How does a binder grip a surface that is both greasy and acidic? The target, a carrier domain-containing protein (possibly just one domain of it), mixes exposed hydrocarbon side chains with carboxylates on its helices and a neighboring loop. A nanobody has to cover the first kind while accommodating the second.

Target sequence: MKKGEILAELKKAIYEVQDLSGEKYFEINEHTIPIGNLPGFDSFRVLETLFIVSTALGLEIEDDINLFISPDENRALQLHEISDRIYKQIK

Starting nanobody: QVQLVESGGGSVQAGGSLRLSCAASGSISSIYVMGWFRQAPGKEREGVAALLAGTGRTYYADSVKGRFTVSLDNAKNTVYLQMNSLKPEDTALYYCAAKGFSRGGAYTISSYNYWGQGTQVTVSA

Predicted structure:
Amino acid sequence: MKKGEILAELKKAIYEVQDLSGEKYFEINEHTIPIGNLPGFDSFRVLETLFIVSTALGLEIEDDINLFISPDENRALQLHEISDRIYKQIK
Amino acid sequence: QVQLVESGGGSVQAGGSLRLSCAASGSISSIYVMGWFRQAPGKEREGVAALLAGTGRTYYADSVKGRFTVSLDNAKNTVYLQMNSLKPEDTALYYCAAKGFSRGGAYTISSYNYWGQGTQVTVSA
């Protein structure tokens, strides 16, 4: 599993979830912060996103909101940071 | 607690069609994913298709894409698997399964909380 595959699948999953959650498409890139910056992107959308990525890559990603938020830094994470956390989880 | 009951299995010749049904009952408000799995003799159980109940988004194993269709009737709390252009390799015991959001994806068997008893599908050459 290459790190770039996780990021690519995250982008695709968030576009799909964005269709379900809002009236307007937002451009998704590696610096996007889903929690807080995408309308309607709540904890349910986190779980939905993780399910979609898990299915696409054949992974068992934990259903953990803390993949999208750093509790230590009390901040929402960018897509590349989320990808890195998922990559570390599966190693 | 959720109960799942499959029906619609049977024997058909290659090229034929069958429709499986899975009726869900109980506390189904916690179910977000419905899946179909199958197990051929001597083989491991494998994912066939899944449906994300809230959106209607569907997923298919490569071996059944274009031939199988999963759908949901919300009024009857019943999920269907329409199987067309059946092949002898589709012969298996077919299981309906259900889960909430948990670790894994559509085909992560261990993440499914509820399972039906299975219904046999036999496809002869």

All structures here are computed, and each substitution's effect is inferred from the predicted interface rather than measured. Residues are numbered sequentially along each chain, without antibody conventions. Substitutions are always in the binder, whose starting sequence is the initial running best.

## T55V, R103Q and Y107F

What happens when T55V in CDR2 joins R103Q and Y107F in CDR3? The combination is computed to be favorable and becomes the running best. V55 keeps threonine's contact with target L20 and adds packing and a backbone hydrogen bond with target E48. Q103 stays against target E62 but gives up the salt bridge to target E60, while F107 has no steady partner. Replacing a hydroxyl with a methyl may suit the leucine beside position 55, though no substitution can be credited alone.

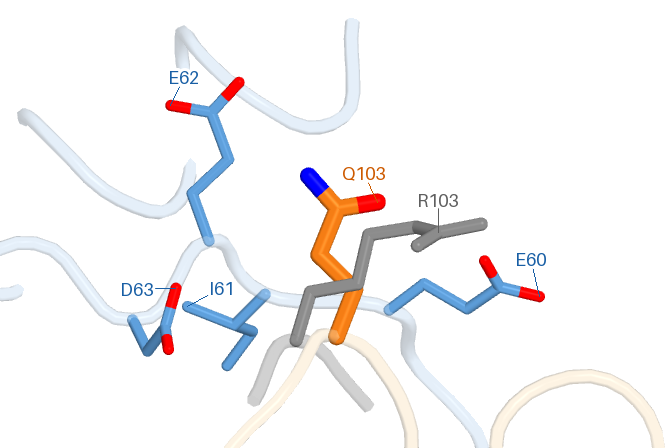
R103Q near target E60, I61, E62 and D63, with the old side chain gray, the new one orange and target residues blue. These views use one predicted model apiece and draw its polar contacts as dashes; a bond that most other predictions lack is treated as absent in the text.

## G54I, S102E and G105N

How does the design respond to G54I in CDR2 with S102E and G105N in CDR3? These are computed to be strongly unfavorable, leaving no reliable binding arrangement. Both glycines only graze the target, so their replacements may lack room. S102 lies near target D63, where a glutamate could be repelled.

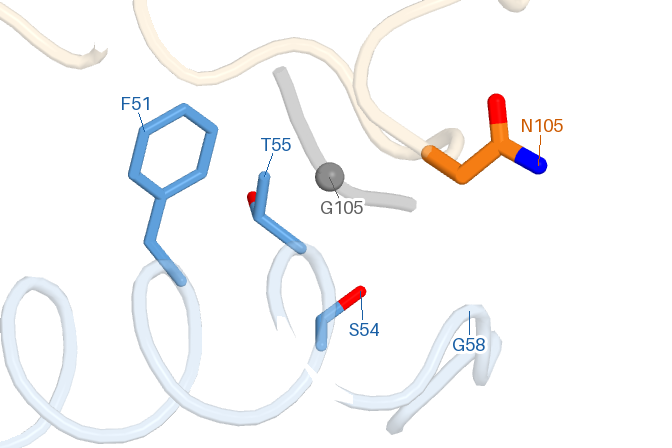
G105N beside target F51, S54, T55 and G58.

## G54L

And G54L by itself? It is computed to be very unfavorable, and the complex cannot be placed with confidence. G54 lightly touches target F44 and E48. Leucine might seem a good partner for phenylalanine, but this position probably needs glycine's small size or backbone freedom.

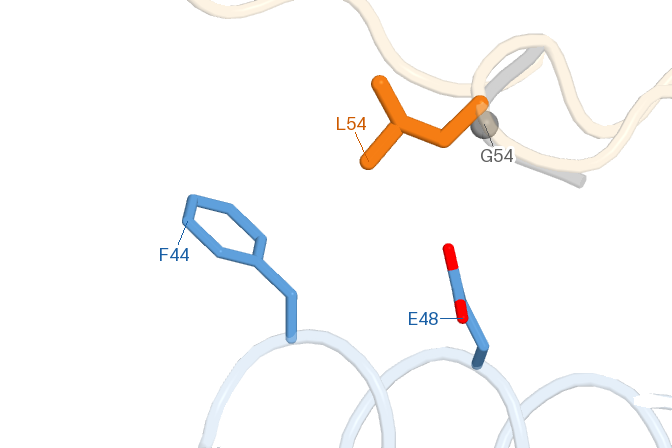
G54L beside target F44 and E48.

## L52Y and R57K

What do L52Y and R57K do to CDR2? Together they are computed to be highly unfavorable, with no dependable pose. In the running best, L52 rests on target E48, F51 and I52, while R57 lies against target L20 and forms a salt bridge with target E16. Tyrosine may crowd the first site, or lysine may poorly imitate arginine's reach at the second.

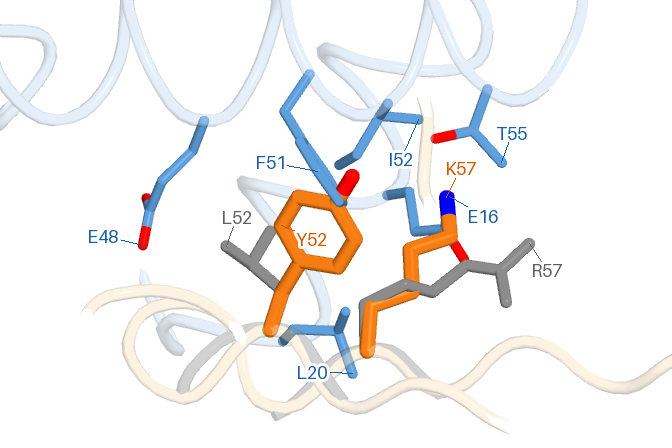
L52Y and R57K laid onto the earlier design's pose, near target E16, L20, E48, F51 and I52.

## R57F

Can a ring stand in for arginine, as in R57F? The exchange is computed to be unfavorable. F57 still touches target E16 and L20 and also reaches target I52, but it cannot form the salt bridge. Binder V55 also loses its hydrogen bond to target E48. The extra packing apparently fails to repay these polar losses.

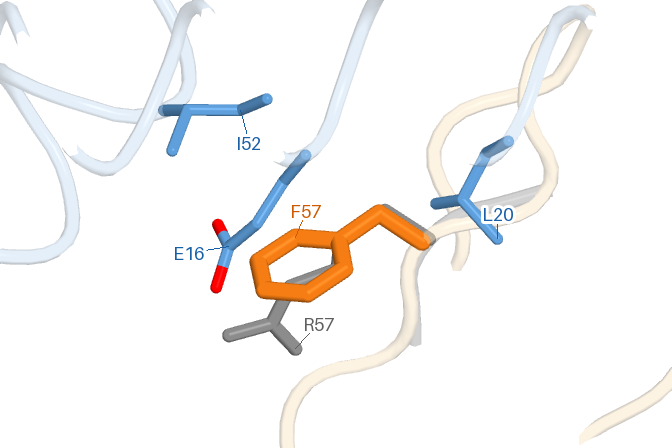
R57F with target E16, L20 and I52.

## V55S and Q103R

What if V55S accompanies a return to arginine, Q103R? This variant is computed to be unfavorable. R103 recovers its salt bridge to target E60, but S55 keeps only the contact with target L20, losing both packing and hydrogen bonding with target E48. Binder R57 also slips off that leucine. A smaller, polar residue at 55 is a plausible cause, although the two effects are entangled.

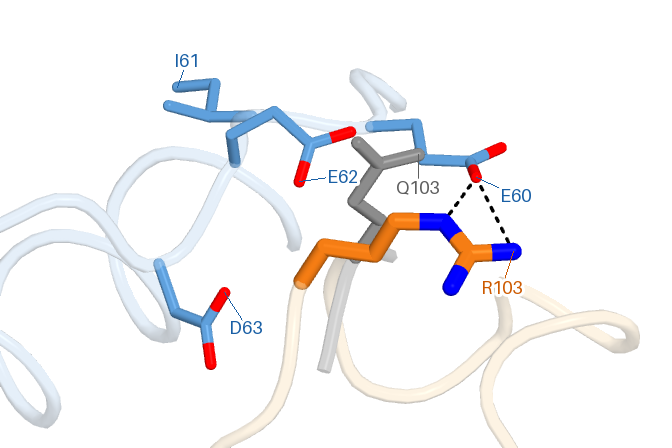
Q103R near target E60, I61, E62 and D63.

## Y32D and R57V

How does Y32D in CDR1 fare alongside R57V? The pair is computed to be severely unfavorable, and no convincing complex emerges. Aspartate replaces the ring that lies on target F44 and brings negative charge to an acidic surface. Valine cannot keep the salt bridge to target E16. Either change could be responsible.

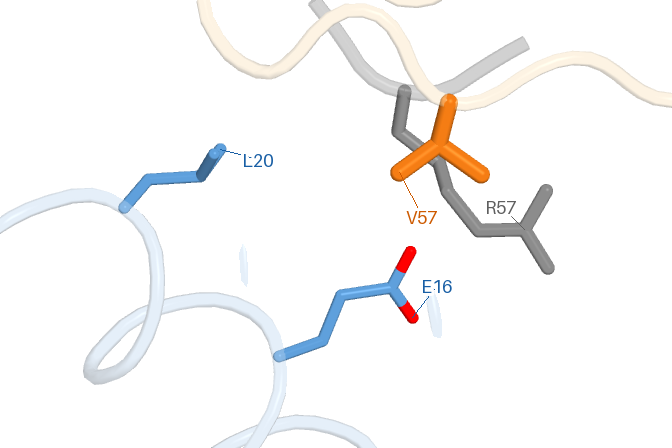
R57V beside target E16 and L20.

## V55I and G105P

What comes of V55I with G105P? They are computed to be favorable, and both enter the running best. I55 extends valine's packing on target L20 and E48 to target V17 and S21. Where G105 only brushed the surface, P105 settles against target G58, L59 and E60, and binder G104 gains a backbone hydrogen bond to target S54. A fuller hydrophobic fit and a stiffer CDR3 could each contribute.

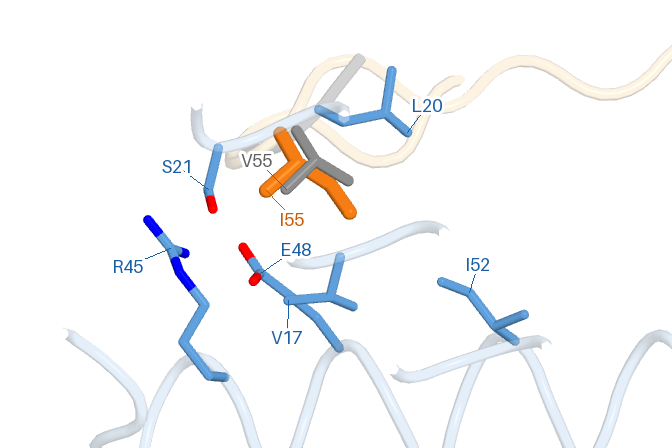
V55I among target V17, L20, S21, R45, E48 and I52.

## I55G, F101A and P105G

What follows from trimming three side chains with I55G, F101A and P105G? The result is computed to be strongly unfavorable, with no trustworthy pose. The changes remove the side chains lying on the target's L20 patch, on its L47 and E48, and on its loop from G58 to E60. Lost packing and looser loops are likely reasons, but their shares are unknown.

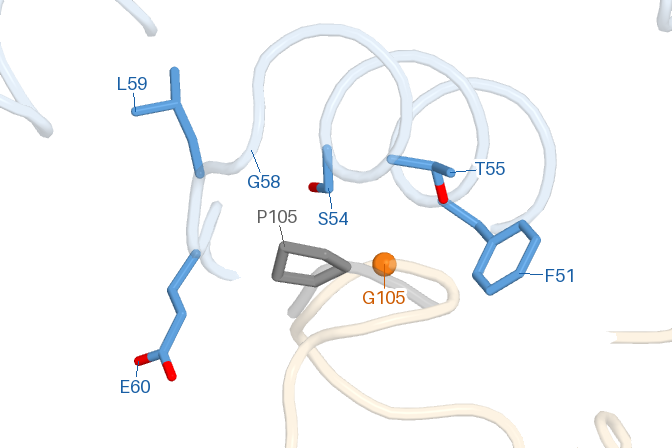
P105G near target F51, S54, T55, G58, L59 and E60.

## V33H

Does CDR1 accept V33H? This substitution is computed to be very unfavorable, and the binder finds no settled position. V33 packs against target F51. Histidine is larger and more polar, so it probably fits badly where a compact hydrocarbon meets that ring.

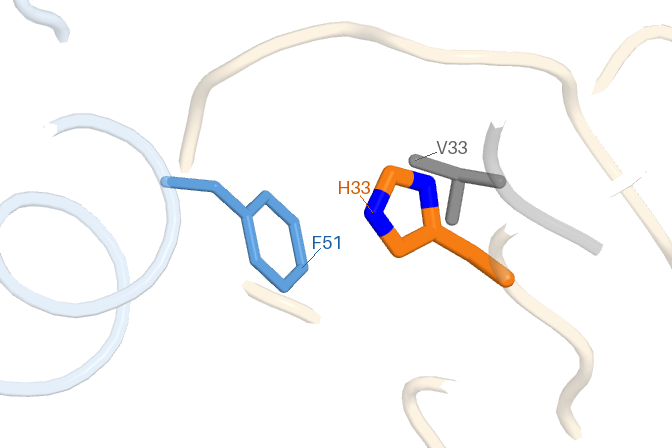
V33H beside target F51.

## Q103R

What does Q103R do on its own? It is computed to be about neutral, so the running best keeps glutamine. Q103 here only skims the target loop from E60 to D63, whereas arginine forms salt bridges with target E60 and E62. Exposed charges already interact well with water, which may explain why pairing them brings no clear gain.

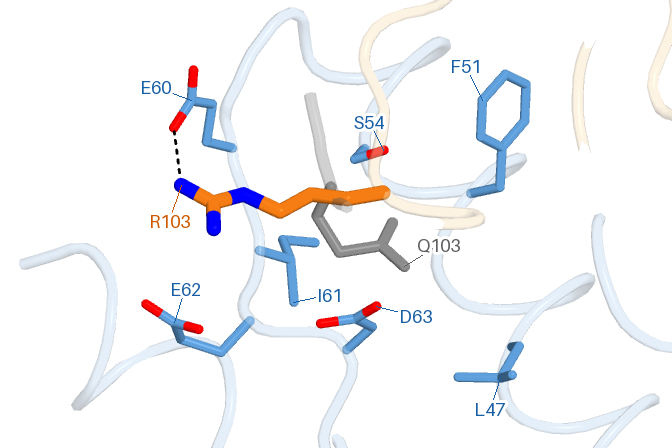
Q103R with target L47, F51, S54 and E60 through D63.

## L52F

Is phenylalanine a match for leucine in L52F? The swap is computed to be sharply unfavorable. F52 touches the same target residues, E48 and F51, while binder F101 leaves target L47 and E48 and binder S102 meets L47 instead. These shifts do not readily explain so large a drop, though the rigid ring may be the wrong shape.

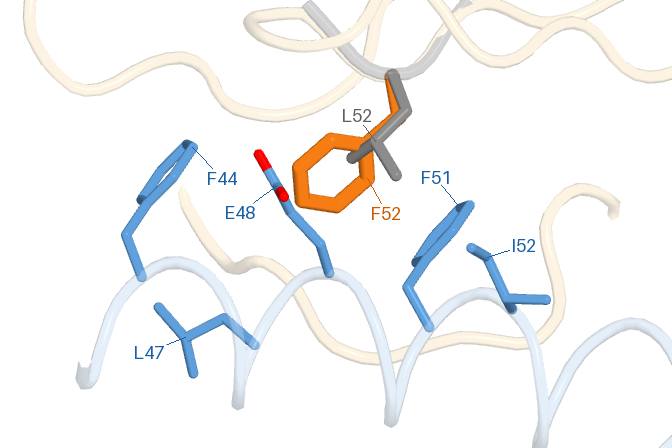
L52F among target F44, L47, E48, F51 and I52.

## R57S and F101A

Where do R57S and F101A lead? This variant is computed to be unfavorable. S57 hydrogen-bonds to target E16, without arginine's salt bridge or its packing on target L20. A101 loses the ring's contacts with target L47 and E48, although binder Y32 now reaches target L47 and F51. The weakened link at 57 may matter, as with R57F, but it is not isolated here.

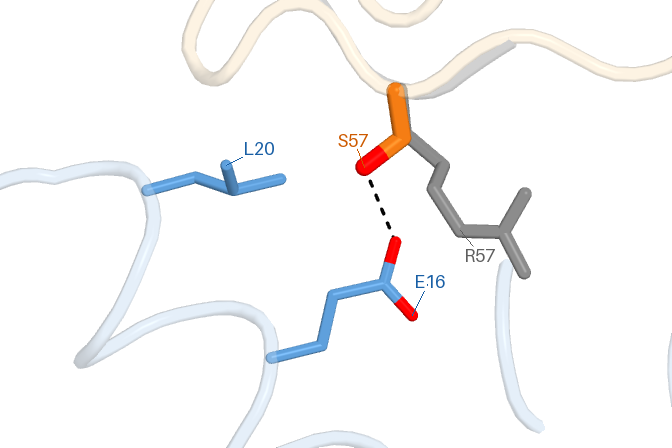
R57S beside target E16 and L20.

## Y59L

How does CDR2 take Y59L? It is computed to be highly unfavorable, leaving the pose uncertain. Y59 lies across target F51 and T55. Leucine is hydrophobic too, but it presumably cannot replace the reach and flat face of an aromatic ring.

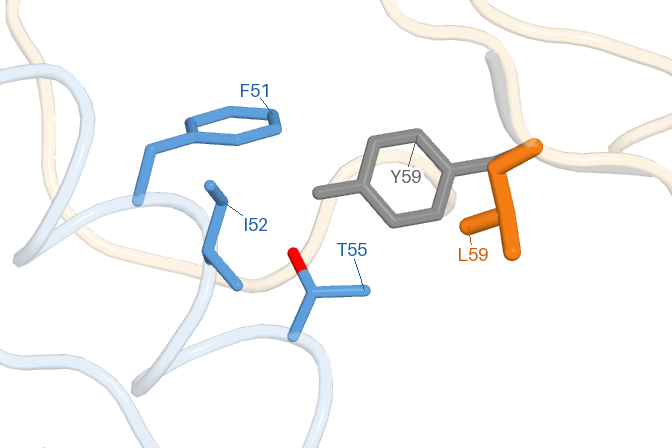
Y59L laid onto the earlier design's pose, near target F51, I52 and T55.

## L52I, G54S and I55V

What about three modest changes in CDR2, L52I, G54S and I55V? Jointly they are computed to be strongly unfavorable. Binder position 52 keeps target F51 but trades target E48 for target I52. The new serine hydrogen-bonds to target E48, while V55 retains only target L20 from isoleucine's broad patch. The loop seems sensitive to exact shape, and a new hydrogen bond does not rescue it.

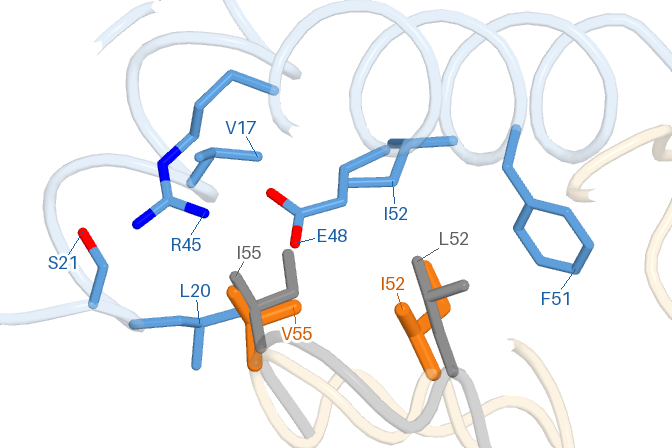
I55V and L52I among target V17, L20, E48, F51 and I52.

## P105L

What does P105L do in CDR3? The substitution is computed to be unfavorable. Leucine keeps target G58 and E60 and adds target S54 and T55, but it loses target L59, and binder G104 no longer hydrogen-bonds to target S54. This suggests that proline helps by shaping the backbone as well as by touching the target.

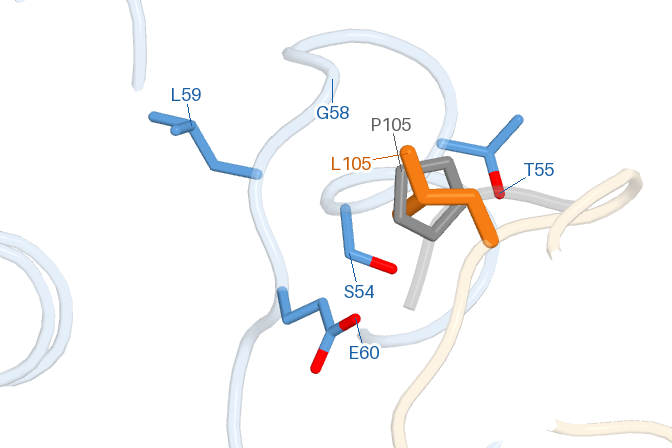
P105L beside target S54, T55, G58, L59 and E60.

## L52K

Does a positive charge suit CDR2, as in L52K? It is computed to be very unfavorable, and no credible pose remains. Lysine might pair with target E48, but the leucine it replaces also covers target F51. Burying a charge there is probably costly, and the aromatic replacements suggest that shape matters as well.

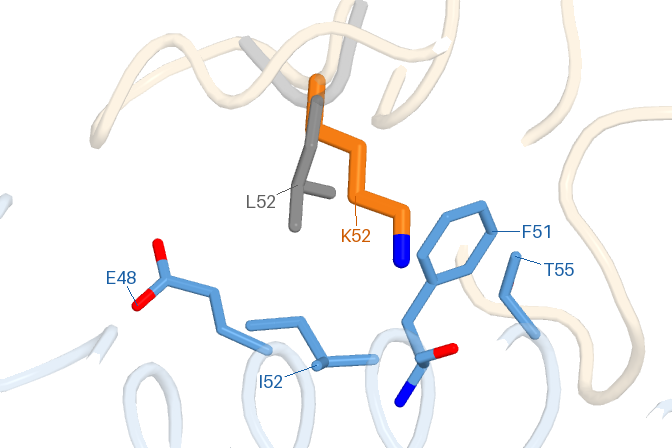
L52K laid onto the earlier design's pose, near target E48, F51, I52 and T55.

## K99G

What happens with K99G at the base of CDR3? The change is computed to be favorable and joins the running best. K99 scarcely reaches target F51, and glycine makes no lasting contact. Elsewhere, binder Y32 gains target L47 and F51, binder L52 gains target I52, and binder F101 leaves target L47 and E48. Removing the long, charged side chain may let the loops settle differently around the target's hydrophobic face.

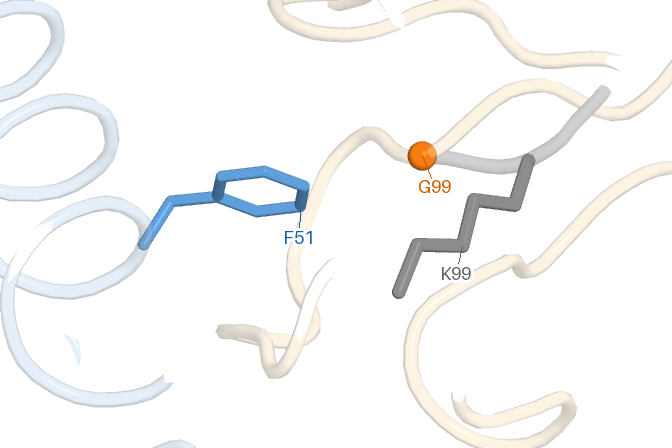
K99G near target F51.

## S29G and G104N

How do S29G in CDR1 and G104N in CDR3 work together? They are computed to be strongly unfavorable. Position 29 loses a faint contact with target F44. N104 packs on target E60, which glycine only grazed, and binder Q103 forms a backbone hydrogen bond with target I61. However, binder L52 leaves target E48 and I52, and binder G54 loses its hydrogen bond to E48. The gains in CDR3 may come at the expense of CDR2's fit.

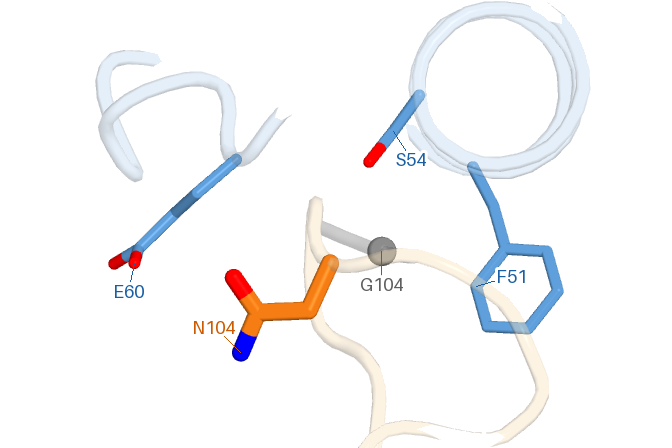
G104N near target F51, S54 and E60.

## What this target asks of a binder

The best design overall carries T55I, K99G, R103Q, G105P and Y107F. It is computed to be far more favorable than the start, with moderate confidence in its predicted interface.

Final nanobody: QVQLVESGGGSVQAGGSLRLSCAASGSISSIYVMGWFRQAPGKEREGVAALLAGIGRTYYADSVKGRFTVSLDNAKNTVYLQMNSLKPEDTALYYCAAGGFSQGPAFTISSYNYWGQGTQVTVSA

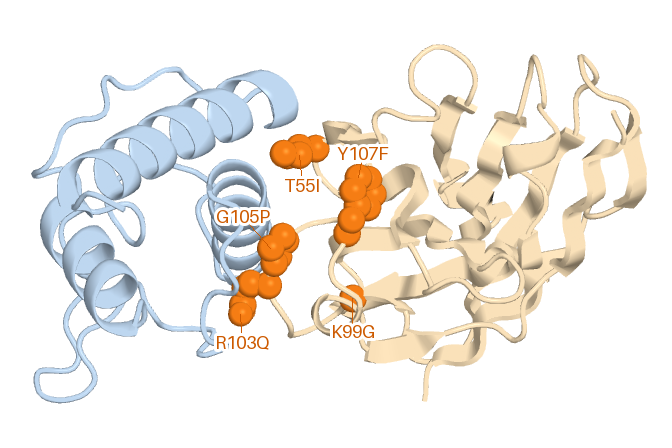
The final complex, with the target pale blue, the binder pale orange and side chains that differ from the start as orange spheres.

The predictions favor a close hydrophobic fit around target F51. Binder Y32, V33, L52, Y59, A106 and Y112 all meet that ring, and the evidence is clearest for keeping compact valine at 33, leucine at 52 and an aromatic ring at 59. In CDR2 they also favor glycine at 54, isoleucine at 55 against target V17 and L20, and arginine at 57 to pair with target E16.

In CDR3 they favor glycine at 99 and proline at 105, next to the target loop from G58 to E60. Glutamine at 103 suffices, and in the final design it packs on target L47, L50 and D63, while binder S110 hydrogen-bonds to target E60.

The predictions argue against bulk at 54, a ring or charge at 52, histidine at 33 and loss of the salt bridge at 57. Extra contacts with the target's acidic loop bring no dependable gain, so they are best weighed against the fit around target F51.